# Designing a minibinder against a SpoOB alpha-helical domain

This site asks a binder to cover a long nonpolar strip of leucine, methionine and phenylalanine side chains while accommodating the arginines and glutamates along its edges. The target is a SpoOB alpha-helical domain-containing protein from a Syntrophomonadaceae bacterium, and the sequence shown may be one domain of it.

Target sequence: MDADKTVQLLRKMRHEFGNHLQVLSGYLELQQPEKVKEYVNKLILAMRAERKIFEATEGEVTVYLYEQLLSARDAGLTMEYKDIRISNIKPLEQASEPLKSLRRITQNVNADHFTFEVVIHTTLEQDIVIDYFSEAFAVNPQRVIIKE

Starting binder: MTDRELKRLIKRVMAREEAAILEKLGEVFRRFPSPELARAIIAYVEELVEDFADDPELRRIFARKLRAWRRKLRRL

This is the structural model for those sequences.
């Protein structure tokens, strides 16, 4: 990964954590202790999930999946990686996945209060399988297959 | 830069941001003391100390924060 992409990623990360600080400050000003407690629990889970992806993946996979996570948040979608078992992000990057399909399958869903869990793995035939789980879906998982 | 070096850099930057969050959570706790909140934060910081076993500087920073949070819980 080149230096310019690395700097941009790190700036996005710092911006995201800055937003978390602003939300905490906002709740403190509004004196809503139950909302603060709820947000803190969600924040801890989110940070734990992000740390786990940095532990479980390497190199370009980590960078790309984090960028997809932040892009999902920008689109109003709470996406969490449950299990990631790939080493080559090129097919995902070329297809703009997992976010592209997540946006499609949530078009007619009120996504505001739902979390979308994502599992990505490779079959023995080297196809990439993406499974989306959510309480928002009548049928789980929603599955997308990327063929090389 | 190697993928390992890049991963370490990202991890260190994230750790600095997490430290800033923990400082803000100190303000939250001071305003709204809660044993449940303190216990959740302690469990998280324990994980951070373990995750930074191979980075003595960061491990020391979070170990110090862990002791401070344990004191906050005890004083309730």
């Amino acid at each position: 990964m080149d230096a310019d992409k690395t700097v941009q990623l790190l700036r996005k990360m710092r911006h995201e954590f800055g937003n978390h600080l602003q939300v905490l400050s906002g709740y403190l000003e509004l004196q809503q202790p139950e909302k603060v407690k709820e947000y803190v629990n969600k924040l801890i889970l989110a940070m734990r999930a992000e740390r786990k992806i940095f532990e479980a993946t390497e190199g370009e996979v980590t960078v790309y999946l984090y960028e997809q996570l932040l892009s999902a948040r920008d689109a109003g979608l709470t996406m969490e990686y449950k299990d990631i078992r790939i080493s080559n992000i090129k097919p995902l990057e070329q297809a703009s996945e997992p976010l592209k399909s997540l946006r499609r399958i949530t078009q007619n869903v009120n996504a505001d209060h739902f979390t979308f869990e994502v599992v990505i793995h490779t079959t023995l035939e080297q196809d990439i399988v993406i499974d989306y789980f959510s309480e928002a879906f009548a049928v789980n998982p929603q599955r997308v297959i990327i063929k090389e | 830069m190697t993928d390992r070096e890049l991963k370490r850099l990202i991890k260190r930057v994230m750790a600095r941001e997490e430290a800033a969050i923990l400082e803000k959570l100190g303000e939250v706790f001071r305003r709204f003391p809660s044993p449940e909140l303190a216990r959740a934060i302690i469990a998280y910081v324990e994980e951070l100390v373990e995750d930074f076993a191979d980075d003595p500087e960061l491990r020391r920073i979070f170990a110090r924060k862990l002791r401070a949070w344990r004191r906050k819980l005890r004083r309730l």

All structures and binding effects here are computed, and it would take experiments to confirm them. The 76-residue binder lays helix 1 along the strip, with further contacts from a loop and helix 2. Each variant is made from, and compared with, the best design so far, called the reference. All changes are to the binder.

## The middle of helix 1 and the helix 2 flank

The first variant combines M14->Q and E17->Q, and its predicted affinity is higher. Binder M14 lies among target M13, F17, M47, E50, R51 and F54. Glutamine keeps only the last three, but hydrogen-bonds to the backbone of E50. Binder Q17 stays against target F17 and gives up the glutamate's salt bridge to target R14. Neutral amides may suit this boundary between nonpolar and charged surface, though neither change is tested alone. This variant becomes the reference.

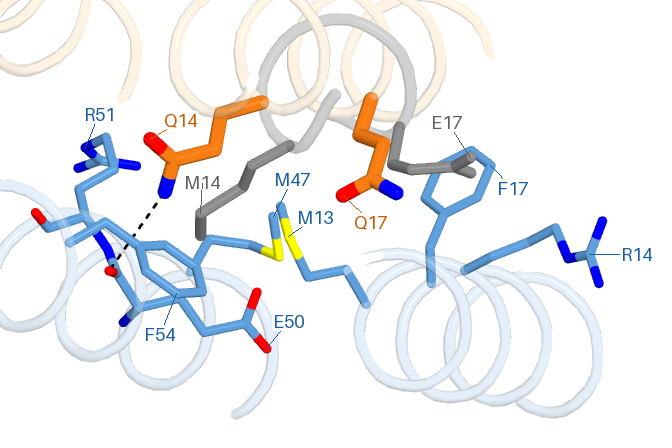
M14->Q and E17->Q near target R14, F17, E50 and F54, with old side chains gray, new ones orange and target residues blue. These views use one predicted model apiece and draw its polar contacts as dashes; the text counts only contacts that most of the models share.

With E47->D and D51->Q in helix 2, predicted affinity is about the same. Both original acids form salt bridges with target R51. The variant loses these, keeps the bridge from position 47 to target R48, and brings both side chains against target M47. New packing may offset the lost charge pairing. The reference is unchanged.

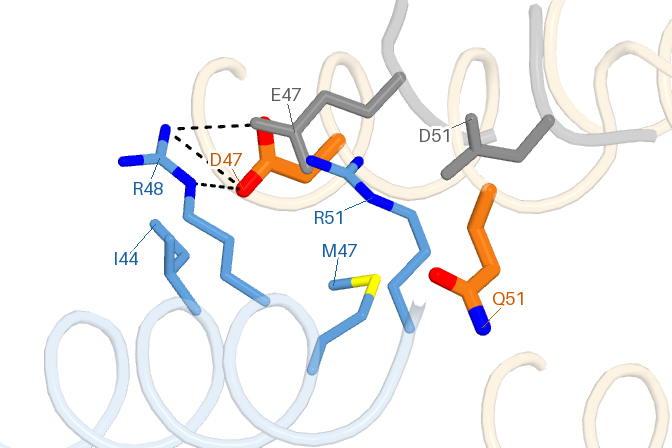
E47->D and D51->Q beside target M47, R48 and R51.

L37->I, also in helix 2, lowers predicted affinity. Leucine rests on target V40, whereas isoleucine meets target K37 instead. Branching nearer the backbone seems to cost a well-matched nonpolar contact, and leucine stays.

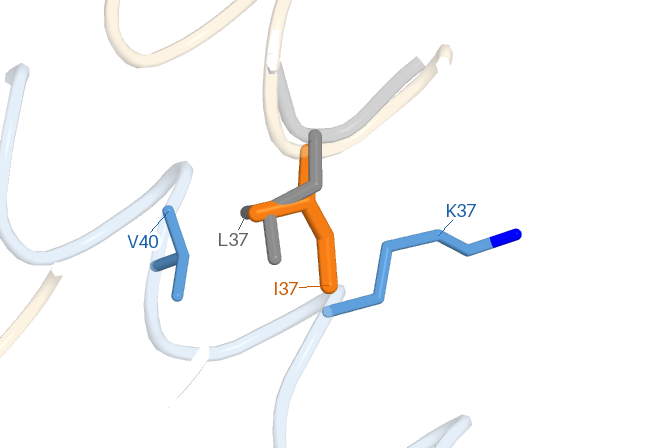
L37->I with target K37 and V40.

## The end of helix 1 and the loop

Predicted affinity is essentially unchanged by K24->V. The lysine reaches target L21 and L24 and hydrogen-bonds to target S25, while valine touches only L24. Those extra contacts apparently add little net benefit, but the reference keeps lysine.

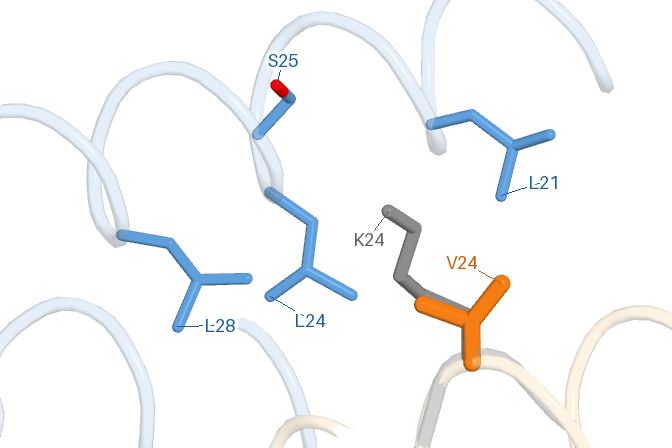
K24->V near target L21, L24 and S25.

Pairing A20->Y with L37->I gives much lower predicted affinity. Tyrosine keeps the alanine's contact with target F17 and adds target L21, while binder I37 again trades target V40 for K37. The drop exceeds that for L37->I alone, which suggests a cost from the bulky ring, at least in this combination. Neither change is kept.

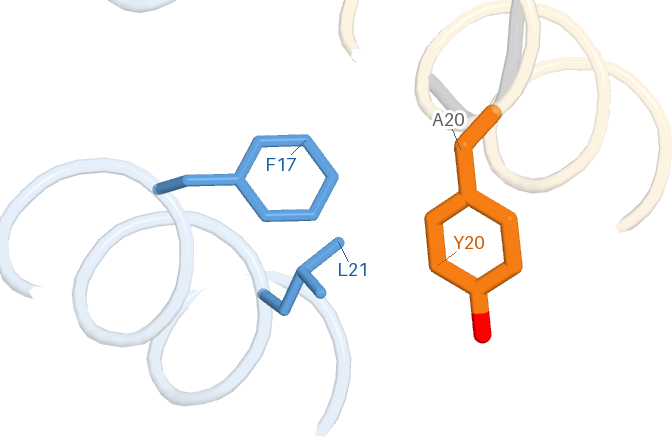
A20->Y beside target F17 and L21.

For E27->K, predicted affinity is far lower. The glutamate lies against target L28, which the lysine only grazes. So small a contact difference does not explain the result. Charge reversal may matter in an already basic binder, and glutamate is retained.

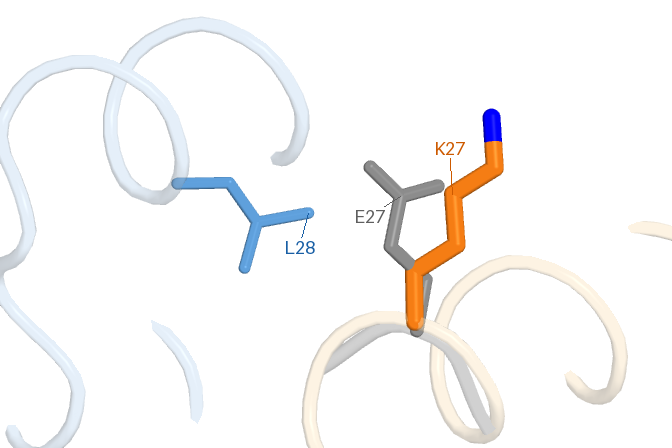
E27->K next to target L28.

In the loop, F32->L also lowers predicted affinity sharply. The aromatic ring spans target L28, Q31 and P33. Leucine keeps P33 and reaches target V36, but leaves the other two. A broad, flat side chain probably covers this end of the site better, so phenylalanine remains.

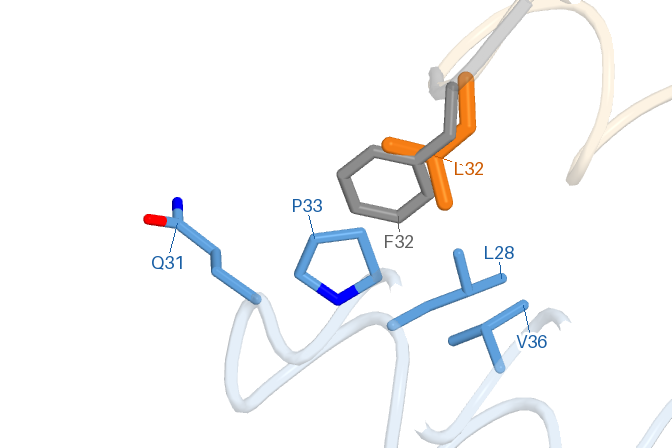
F32->L among target L28, Q31, P33 and V36.

## Helix 1 and the target loop

With K7->H, predicted affinity is higher. In the reference, the lysine hydrogen-bonds to the backbone of target E55. Histidine bonds instead to the backbones of target F54 and T57, and nestles against target F54, E58 and T62. Nearby, binder D3, L6 and I10 gain contacts with target G59, V63 and Y66, respectively. A compact ring that both packs and hydrogen-bonds appears to seat this end of the helix more closely. The variant is the new reference.

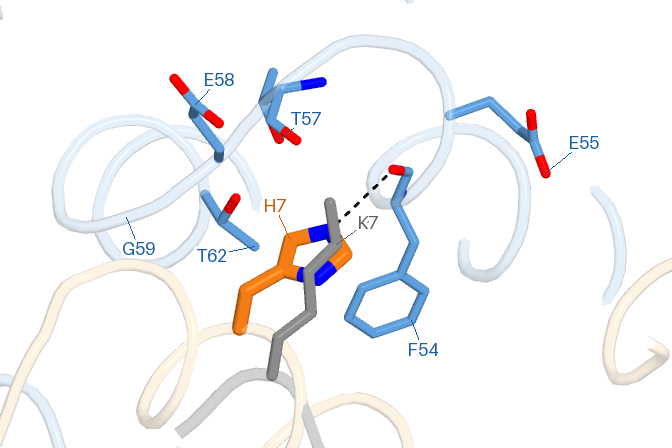
K7->H beside target F54, E55, T57, E58 and T62.

D3->S together with V28->I makes predicted affinity much lower. Serine all but loses the aspartate's contact with target G59, and binder L6 and I10 come away from target V63 and Y66. At position 28, isoleucine adds target L24 to the valine's contacts with target L28 and V36. A loosened helix start could be responsible, but so could crowding at position 28. Both changes are dropped.

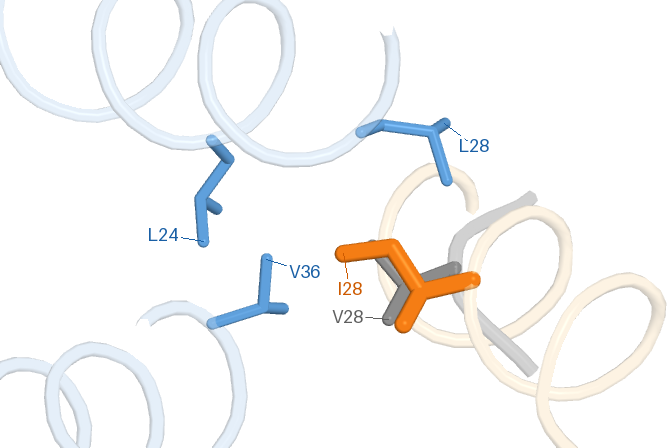
V28->I against target L24, L28 and V36.

The changes Q14->M and Q17->E restore the starting residues, and predicted affinity is lower. Methionine adds contact with target F17 but loses the glutamine's hydrogen bond to target E50. Glutamate regains the salt bridge to target R14 at the expense of a hydrogen bond to the backbone of target M13. The glutamines are thus favored as a pair with binder H7 present too, and they stay.

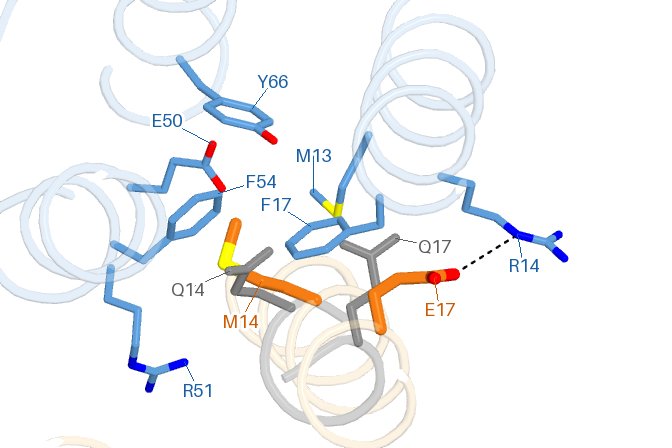
Q14->M and Q17->E near target M13, R14, F17 and E50.

Predicted affinity is lower with D3->T. Threonine touches target E58 in place of G59, and binder H7 slips off target F54. Binder L6 and I10 lose target V63 and Y66, as they do in the serine variant. This shared pattern suggests that aspartate helps position the start of the helix, and it is kept.

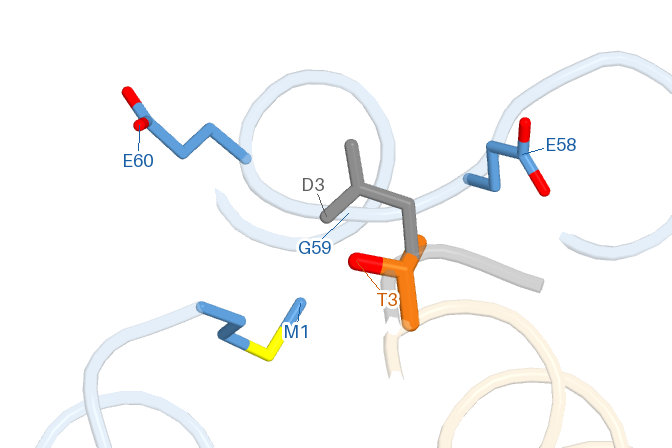
D3->T near target E58, G59 and E60.

## Side-chain packing along both helices

L25->I produces a much lower predicted affinity. Isoleucine keeps the leucine's contact with target V40 and adds target L24, but binder I21 loses target L43, and binder E18 and D51 no longer lie against target R51. The altered branching may disturb how the helices sit, despite the added local contact. The reference keeps leucine.

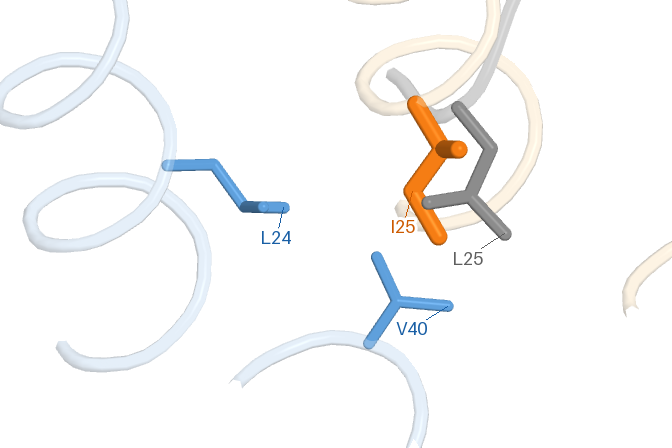
L25->I with target L24 and V40.

In helix 2, L48->M gives higher predicted affinity. Both side chains rest against target R51, while binder Q14 gains packing with target E50 and binder Y44 with target M47. Flexible, unbranched methionine may fit better along the arginine's carbon chain, though the contacts offer only a partial explanation. This variant becomes the reference.

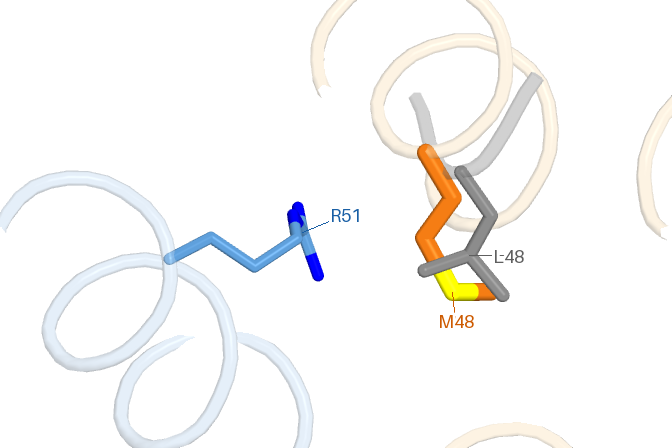
L48->M against target R51.

A20->M makes no appreciable difference to predicted affinity. Methionine touches target F17 just as alanine does, and nothing else shifts. The extra length finds no new partner, so alanine is carried forward.

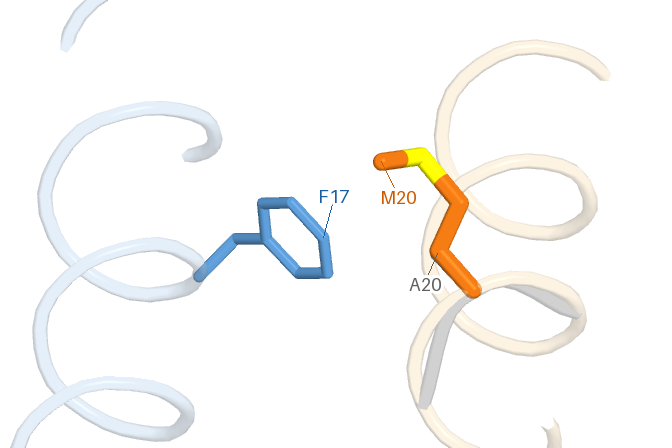
A20->M beside target F17.

## Polar contacts and the seating of helix 1

For H7->R with D51->S, predicted affinity is lower. Arginine keeps the histidine's contacts and adds a salt bridge to target E58 and a hydrogen bond to target T62. Serine loses the aspartate's salt bridge to target R51, but also ends its unfavorable closeness to target E55. Binder Q14 meanwhile loses packing with target M13 and E50. The cost cannot be assigned to either change, and neither is adopted.

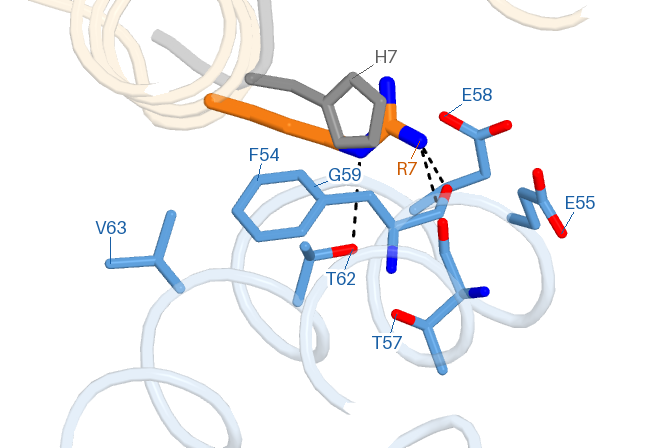
H7->R near target F54, T57, E58 and T62.

L25->I is tried again, now with binder M48 present, and predicted affinity is far lower. The binder takes a different pose, with position 25 leaving target V40 for target M1, T6 and L10. This fits the inference that leucine helps seat the helix, and the reference stands.

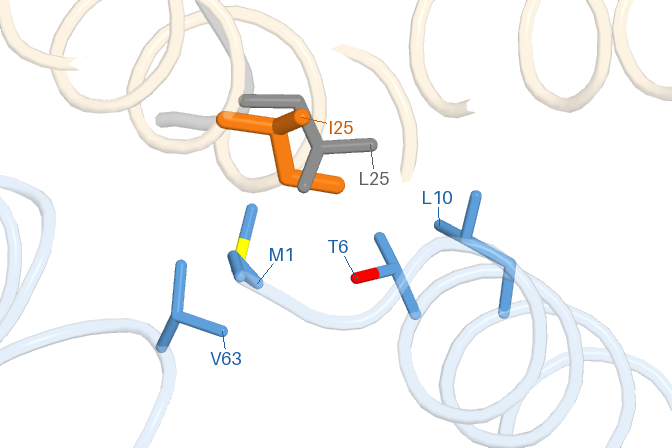
L25->I near target M1, T6 and L10, with the old binder laid onto the new pose.

Combining H7->R with E18->Q leaves predicted affinity about level. This time arginine keeps only the histidine's packing and backbone hydrogen bond with target F54. Glutamine still touches target M47 but loses the glutamate's salt bridge to target R51. A new hydrogen bond from binder Q14 to target Y66 may compensate in part. The reference is not replaced.

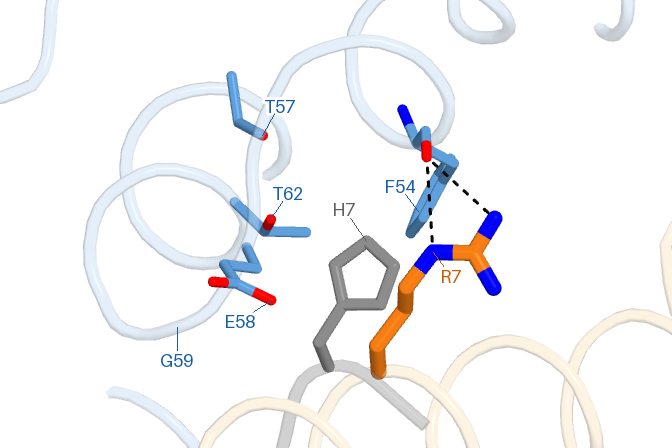
H7->R beside target F54, T57, E58 and T62.

## The whole interface

The best design carries K7->H, M14->Q, E17->Q and L48->M. Its predicted affinity is far higher than that of the starting binder, and its interface is modelled with confidence.

Final binder: MTDRELHRLIKRVQARQEAAILEKLGEVFRRFPSPELARAIIAYVEEMVEDFADDPELRRIFARKLRAWRRKLRRL

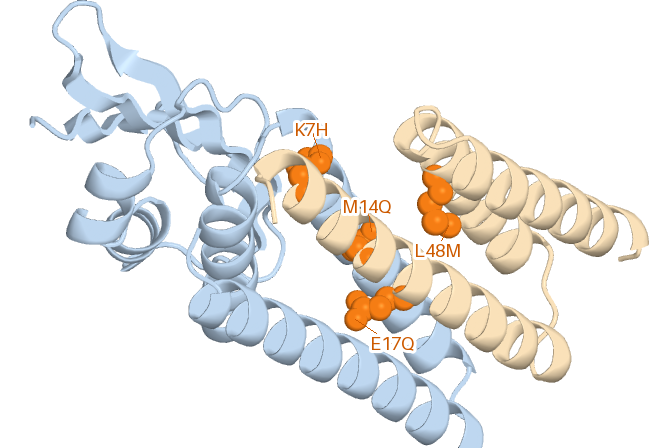
The final complex, with the target pale blue, the binder pale orange and side chains that differ from the start as orange spheres.

The predictions favor a binder secured at both ends of helix 1. At one end, aspartate at position 3 and histidine at 7 engage the target's F54 to T62 stretch, with binder L6 and I10 covering nearby nonpolar surface. At the other, leucines at 25 and 37 meet target V40, while glutamate at 27 and phenylalanine at 32 lie against target L28.

In between, the models prefer glutamines at 14 and 17 as a pair, and methionine at 48 against target R51. Position 20 tolerates methionine and position 24 valine, without gain. The predictions argue against isoleucine at 25 or 37, leucine at 32, lysine at 27 and threonine at 3. Added bulk and extra salt bridges bring no dependable benefit here, and side-chain shape appears to count for more.